# Design review: a helical minibinder for a Rhizobiaceae phage repressor

The target is a phage repressor protein from Rhizobiaceae, possibly a single domain of it, and the binder is a 72-residue minibinder. All structures and binding effects described here are computed, and none has been tested by experiment.

Target sequence: MLMDILNRIQERLDTVGLSANAASVKAGISKDAIRNIQRACKSGRDGISITTLIKLAPVLQTTPSWLLEGSSNANQFRVPKISWVSAGAFDTADTVHSFDEFPTIETSGLPDGDWVALEVQGDSMDRISPPGSVIFVNRADRKLSHNACYIIQDVDGSATYKRYRQSPMRFEPVSTNPEHETIYPNDNSTPNVFGRVSRSVIEM

Starting design: SNERKEEIRKRYREQRKPLAKEHVRLEMSYLGFSPEEKQRADERMEEIYKELERLEREMDRELREVEEEEAQ

In silico complex, binder last:
Amino acid sequence: MLMDILNRIQERLDTVGLSANAASVKAGISKDAIRNIQRACKSGRDGISITTLIKLAPVLQTTPSWLLEGSSNANQFRVPKISWVSAGAFDTADTVHSFDEFPTIETSGLPDGDWVALEVQGDSMDRISPPGSVIFVNRADRKLSHNACYIIQDVDGSATYKRYRQSPMRFEPVSTNPEHETIYPNDNSTPNVFGRVSRSVIEM
Amino acid sequence: SNERKEEIRKRYREQRKPLAKEHVRLEMSYLGFSPEEKQRADERMEEIYKELERLEREMDRELREVEEEEAQ
């Protein structure tokens, strides 16, 4: 268990391009925090501060739950199907912190990750995911990559589905409807990344 | 201008918060509901979703009005 957590931390350090020391400092914890986890793992101790994972996860651009628990199977078969309301409310001041009690749907072929599903109801991404599509979101992957699609949360508790573009940094619709606007983050309105959309399925 | 926009956003967050909490509670309890309870929950969650959309549209309208006033 602790070795698995350490392996996931290391995977994210490599992904975001940070050293263990730099990530710890950026997270506002002891610069030796990850080294201490390594020592605990080697000595057979089974103690990690949940507070440490909570502070590291944003810096590693992932979730505390994925760092702690990962995925037990590469082919995840049961995925929580959540509403846009719940996606927008997740990890805010006083609402959703876990999807474990939500209804699930079955799927196959998902790689290791922290997966949820949502049903698309609007047309802001209809060139990729028309209304009625079910999208699969990996909450463990919050690193922004050019042209990848994401669920983002604004400070108002709303969740939205957009494509990320760089230069300039923006979240844009991919839609037949020209009324949808591109979101240009700034210091006061940078959206939180809920997760990366990696699969879209529509029943014909 | 940013302060005016934040005041608008805060007002709508306070209106949205209890609705979002109710929707999440229904969603988390859904599997344990009887068929009659599921029907009522479906109707209520749809009502909540529509109200949240209405609040968002109204907030966006107020925010655009501030932007238009400041652009003049």
């Amino acid at each position: 268990m602790l070795m698995d957590i350490l392996n996931r931390i290391q995977e994210r350090l490599d992904t975001v391009g940070l050293s263990a020391n730099a990530a710890s400092v950026k997270a506002g914890i002891s610069k030796d925090a990850i080294r201490n986890i390594q020592r605990a793992c080697k000595s057979g101790r089974d103690g990690i501060s949940i507070t440490t994972l909570i502070k590291l996860a944003p810096v590693l651009q992932t979730t505390p739950s994925w760092l702690l628990e990962g995925s037990s199977n590469a082919n995840q078969f049961r995925v929580p199907k959540i509403s846009w309301v719940s996606a927008g409310a997740f990890d805010t001041a006083d609402t959703v912190h876990s999807f474990d009690e939500f209804p699930t749907i079955e799927t196959s072929g998902l790689p290791d990750g922290d997966w949820v599903a949502l049903e698309v109801q609007g047309d802001s991404m209809d060139r990729i995911s028309p209304p009625g599509s079910v999208i699969f979101v990996n909450r463990a992957d919050r690193k922004l990559s050019h042209n990848a699609c994401y669920i983002i949360q604004d400070v108002d508790g709303s969740a939205t589905y957009k494509r990320y573009r760089q230069s300039p940094m923006r979240f844009e619709p991919v839609s037949t409807n020209p009324e949808h606007e591109t979101i240009y983050p700034n210091d006061n309105s940078t959206p939180n990344v809920f997760g990366r959309v990696s699969r879209s399925v529509i029943e014909m | 201008s940013n302060e005016r926009k934040e005041e608008i956003r805060k007002r709508y967050r306070e209106q949205r918060k209890p609705l979002a909490k109710e929707h999440v509670r229904l969603e988390m309890s859904y599997l344990g509901f009887s068929p009659e309870e599921k029907q009522r929950a479906d109707e209520r969650m749809e009502e909540i979703y529509k109200e949240l959309e209405r609040l968002e549209r109204e907030m966006d309208r107020e925010l655009r009005e501030v932007e238009e006033e400041e652009a003049q």

The starting design meets the target with two helices. At one end of the interface, R9 and R13 of binder helix 1 form salt bridges with target D156, while binder R16 hydrogen-bonds to the D156 backbone and to target S158. Midway along, binder K21 pairs with target D94 and rests on T95, H23 touches target V85, and V24 lies against target S86 and V96. Binder E27 hydrogen-bonds to target S83 and S86, and M28 and L31 cover the target stretch from E101 to P103.

From helix 2, Y49 hydrogen-bonds to target Q121, L52 rests on target V85, and M59 touches target D156. Binder E56 sits close to another acid, target D154.

Each mutant is compared with the reference, meaning the best design up to that point. All substitutions are in the binder, and all residues numbered above 80 belong to the target.

## The target's D156 loop and F102 patch

The first mutant combines R9V with M28R, and its predicted binding is stronger than that of the starting design. V9 trades a salt bridge with target D156 for nonpolar contact with V155 and D156. R28 keeps the methionine's contact with target F102 but not with E101. Nearby, binder R13 exchanges its salt bridge to D156 for a hydrogen bond to the V155 backbone, and E56 is no longer close to D154. A closer fit to the loop may explain the gain, but neither substitution can be credited separately. Both carry forward in the new reference.

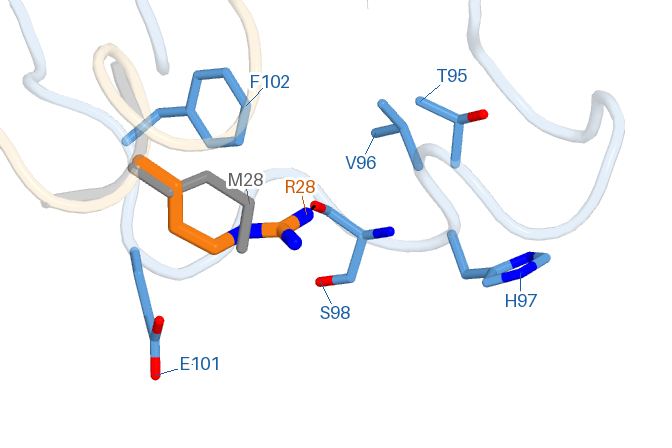
M28R is shown near target V96, E101 and F102, with the old side chain in gray, the new one in orange and target residues in blue. Each close-up shows one of several predicted models, with close polar atoms joined by dashes; the description keeps to bonds found in a majority of the models.

With E56K, the binder is predicted to bind better. In the reference, E56 lies near target D156, setting one negative charge against another. Lysine turns that likely repulsion into a salt bridge. Helix 1 adjusts as well: Y12 comes to rest on D156, and R16 moves its backbone hydrogen bond from target D156 to G157, which it now also lies against. This mutant becomes the reference.

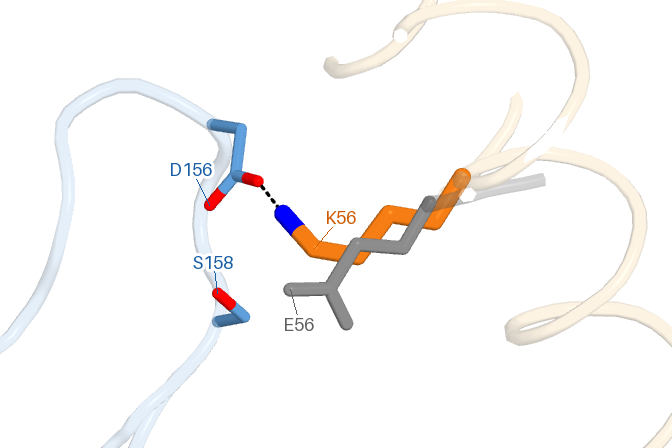
E56K is shown beside target D156 and S158.

## Around target S83, V85 and V155

The double mutant E27A and Y49I scores far below the reference. Alanine still touches target F102 but cannot make the glutamate's hydrogen bonds to S83 and S86. At position 49, tyrosine only grazes target V85 and Q121 in this reference, and isoleucine grazes V85 alone. Binder L52 also loses its contact with V85. The missing serine hydrogen bonds are the likeliest cause, although the paired substitutions leave that unproven.

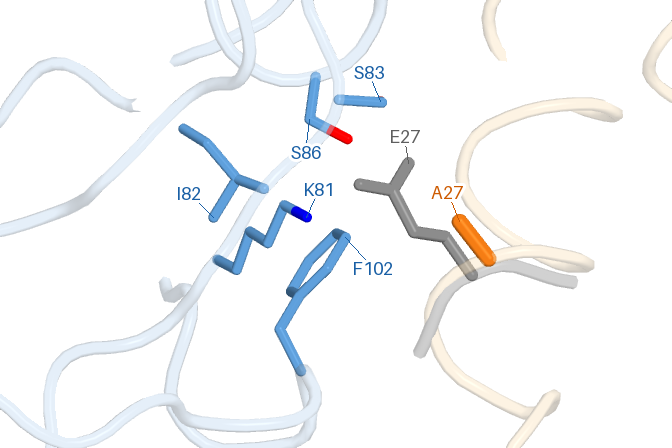
E27A is shown with target S83, S86 and F102.

Y49H leaves predicted binding about the same. Histidine makes no lasting contact where tyrosine brushed target V85 and Q121, and L52 again comes away from V85. These contacts appear to contribute little, and the reference keeps Y49.

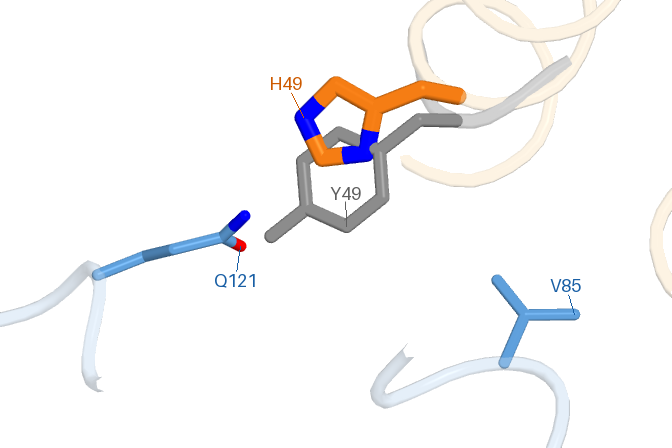
Y49H is shown near target V85 and Q121.

When R13Y is paired with L52A, predicted binding is much weaker. In the reference, R13 hydrogen-bonds to the backbone of target V155 and lies along D156, while L52 covers V85. The mutant cannot be placed reliably on the target, so its new contacts are unknown. A rigid aromatic ring may be a poor replacement for arginine at this loop, but the smaller side chain at 52 could also contribute.

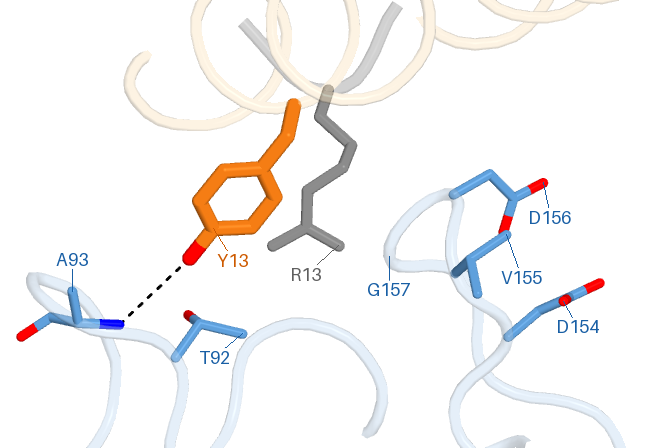
R13Y is shown beside the target segment from D154 to G157.

## Target T95 and the length of binder helix 2

K21R scores level with the reference. In the reference, the lysine rests on target T95 without the starting design's salt bridge to D94. Arginine keeps both the charge and the T95 contact, so little changes, and K21 stays.

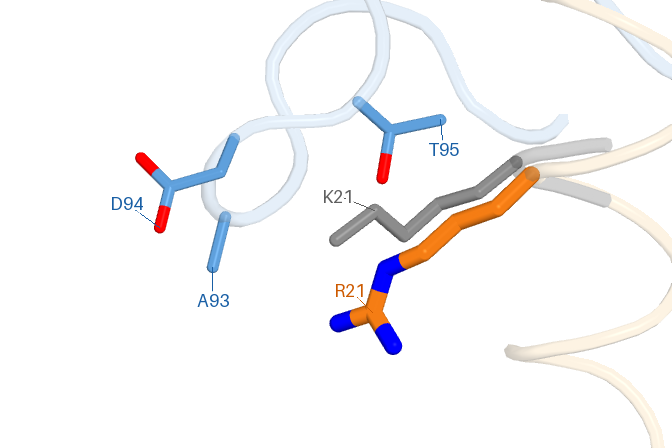
K21R is shown with target A93, D94 and T95.

Predicted binding is essentially unchanged by Q39A. Neither glutamine nor alanine makes a persistent target contact from this early part of helix 2, and the substitution is not kept.

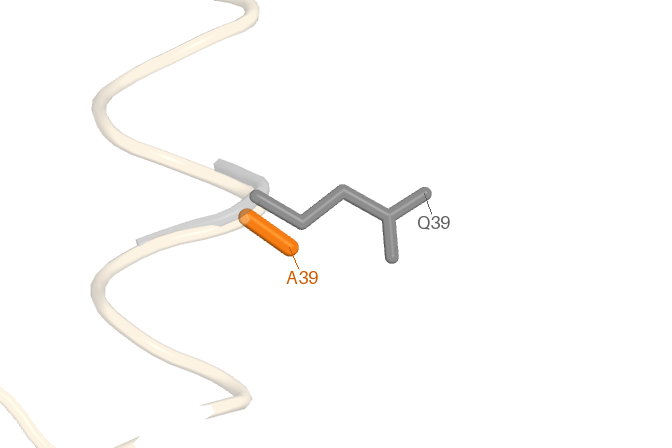
Q39A is shown with no target residue close enough to draw.

E70A, near the binder's C-terminus, is likewise predicted to bind about as well as the reference. The position is off the interface before and after, which probably explains why losing its charge matters so little. E70 remains.

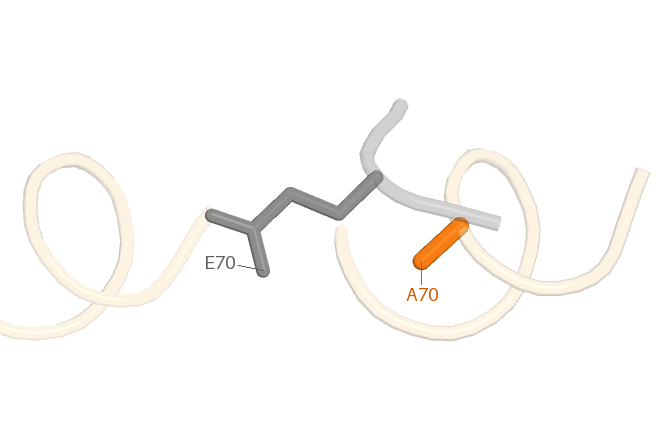
E70A is shown without target residues, as none lies near enough.

M59A also makes no clear difference to predicted binding. Here a contact does disappear, since methionine lies against target D156 and alanine does not reach it. A nonpolar touch on this acidic residue seems dispensable from position 59, though the reference retains the methionine.

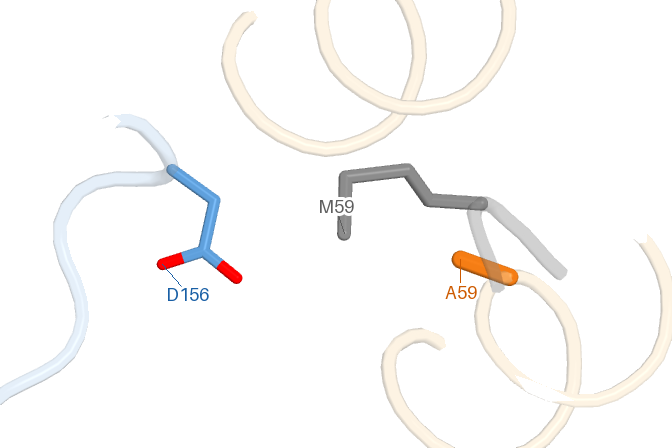
M59A is shown next to target D156.

## Binder helix 1 at target S83, F102 and T95

The mutant carrying E27V and R28Y is predicted to bind far worse. It yields no trustworthy arrangement with the target from which to read new contacts. Valine cannot reproduce the hydrogen bonds from E27 to target S83 and S86, and tyrosine replaces the flexible arginine lying on F102. Both mutants that remove E27 fare badly, which points to that residue, but each also carries a second substitution.

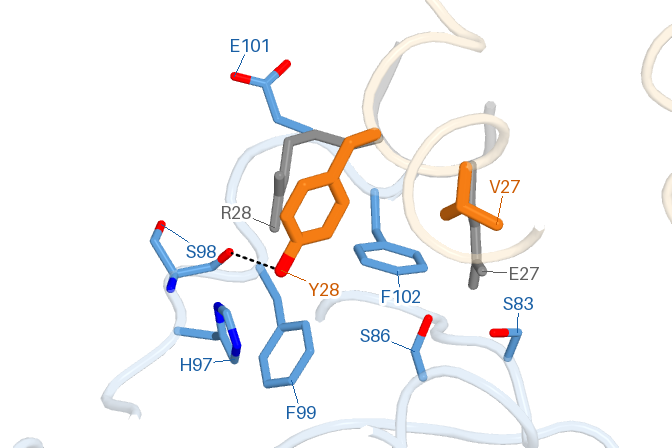
E27V and R28Y are shown with target S83, S86, E101 and F102.

For K21L, predicted binding matches the reference. Leucine rests on target T95 just as lysine does. Together with K21R, this suggests that the hydrocarbon part of the side chain makes the contact and that the charge is optional. K21 is retained.

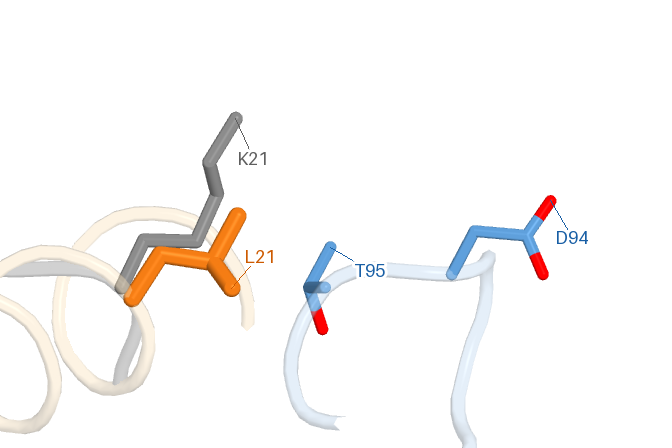
K21L is shown beside target D94 and T95.

## Binder helix 2 facing target D156 and V85

K56Y scores below the reference. The salt bridge with target D156 gives way to a glancing contact from the tyrosine. Binder Y12 leaves D156, and R16 shifts its hydrogen bond from the G157 backbone back to that of D156, undoing the arrangement that came with E56K. A new salt bridge between binder R28 and target E101 evidently does not compensate.

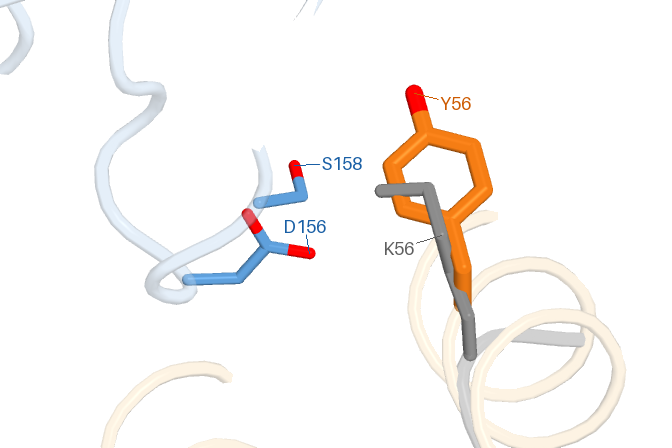
K56Y is shown with target D156 and S158.

With Y49E, predicted binding is stronger. Glutamate only skims target V85 and loses the tyrosine's faint contact with Q121. No new interaction appears, so the contacts do not explain the gain. E49 carries forward in the new reference.

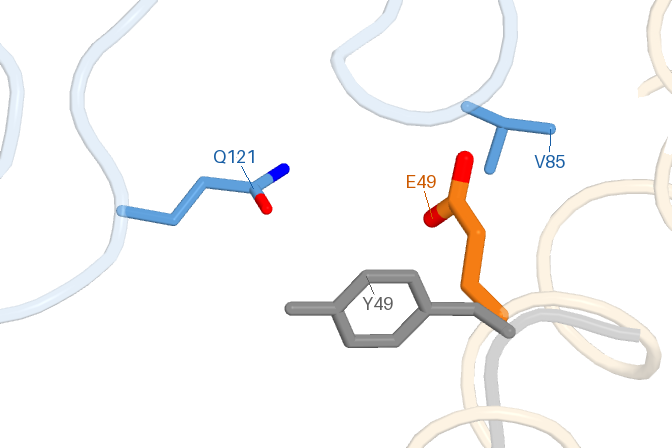
Y49E is shown near target V85 and Q121.

The K56I mutant is predicted to bind much worse. Isoleucine makes only marginal contact with target D156 and S158 and cannot form the salt bridge. As with tyrosine, Y12 loses D156 and R16 loses G157. Lysine is favored over glutamate, tyrosine and isoleucine here, probably because it combines reach with a positive charge and helps seat helix 1 on the loop.

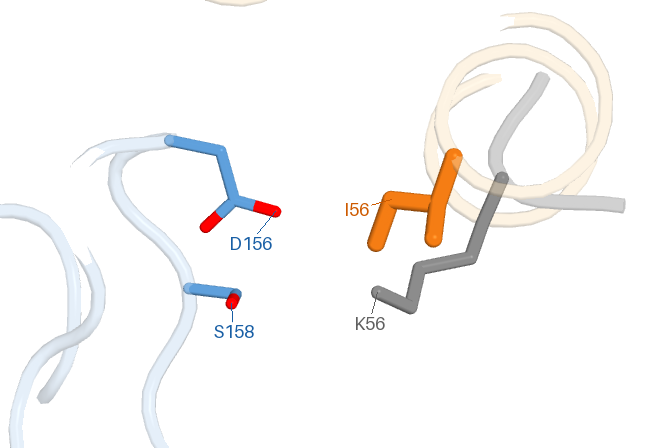
K56I is shown beside target D156 and S158.

E49Q scores on a par with the reference. Glutamine gives up the glutamate's faint touch on target V85 and makes no other regular contact. Since the neutral amide does about as well, the benefit of E49 is hard to attribute to its charge. The reference keeps glutamate.

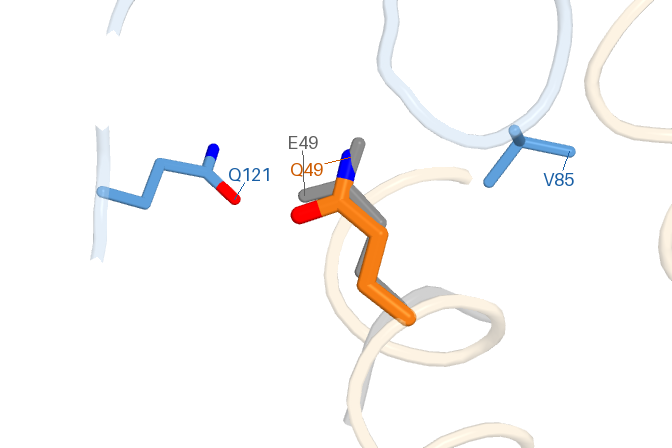
E49Q is shown with target V85 and Q121.

## Binder helix 1 from target F102 to G157

R28Y on its own gives weaker predicted binding. In the present reference, arginine lies against target E101 and F102, and tyrosine touches the same pair, so the contacts offer no direct explanation. A flexible, positive side chain may simply suit the neighborhood of acidic E101 better. The loss is smaller than with E27V and R28Y together, which again implicates E27, although the reference has since changed at position 49.

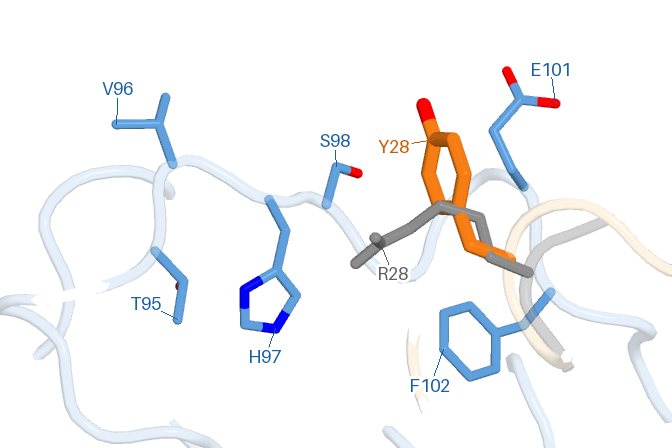
R28Y is shown near target V96, E101 and F102.

V24L is predicted to bind about as well as the reference, despite considerable rearrangement. Valine sits against target S86, T95 and V96. The longer leucine touches S86, A89, F90 and F102, and its backbone hydrogen-bonds to S86. Binder R13 gains hydrogen bonds to target Q153 and the D154 backbone, plus contact with G157. However, R28 leaves E101 and K56 loses its salt bridge with D156. The gains and losses plausibly cancel, and V24 stays.

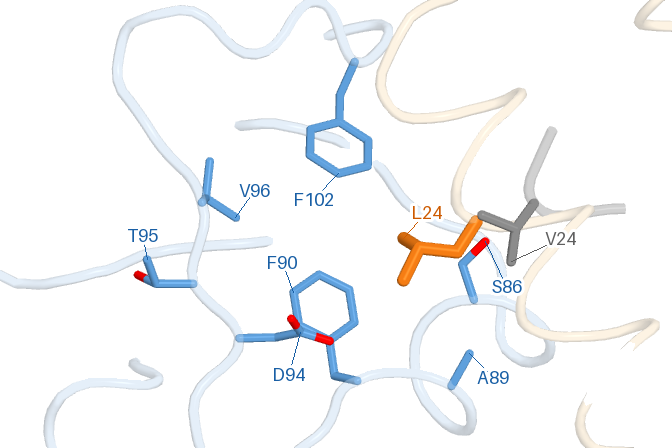
V24L is shown among target S86, A89, F90, T95, V96 and F102.

Combining Y12I with R16M gives a mutant that scores below the reference. Isoleucine does not maintain the tyrosine's contact with target D156. Methionine touches D156 but gives up the arginine's hydrogen bond to the G157 backbone and its contact with G157 and S158. Binder V9 also leaves D156, and Y30 leaves target P103, while K56 gains a salt bridge with D154. A looser hold on the loop is a reasonable explanation, though the two substitutions cannot be separated, and neither is kept.

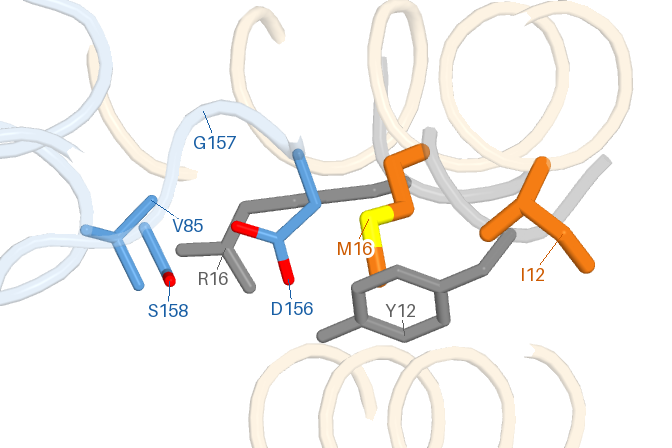
R16M and Y12I are shown with target V85, D156, G157 and S158.

## The complex as a whole

The best design carries R9V, M28R, Y49E and E56K. It is predicted to bind far better than the starting design, and its interface is modeled with confidence.

Final design: SNERKEEIVKRYREQRKPLAKEHVRLERSYLGFSPEEKQRADERMEEIEKELERLKREMDRELREVEEEEAQ

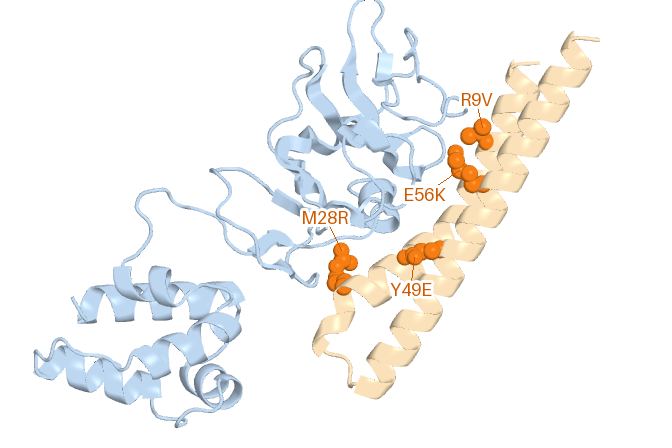
The whole final complex is shown with the target in pale blue, the binder in pale orange and the side chains that differ from the start as orange spheres.

## What the target asks of a binder

At the target's V155 to S158 segment, the predictions favor a long, positive side chain at binder position 56 to pair with D156. Acidic, aromatic and branched nonpolar residues all do worse there. The favored design also has R13 and R16 hydrogen-bonding to the target backbone, with V9 and Y12 against D156, although these residues were changed only in double mutants.

At the other end, the predictions favor keeping E27 as a hydrogen-bond acceptor for target S83 and S86, with the same caveat. Arginine is preferred to tyrosine at position 28, beside target E101 and F102. Between these sites, position 24 accepts valine or leucine. Binder H23 and L52 on target V85, and Y30 and L31 on P103, complete the modeled interface, but their individual worth is not established.

Position 49 does best with glutamate or glutamine, for reasons the contacts do not reveal. Positions 21, 39, 59 and 70 tolerate the substitutions tried. The changes to avoid are those that strip polar side chains from the serine site or loosen the hold on the D156 loop.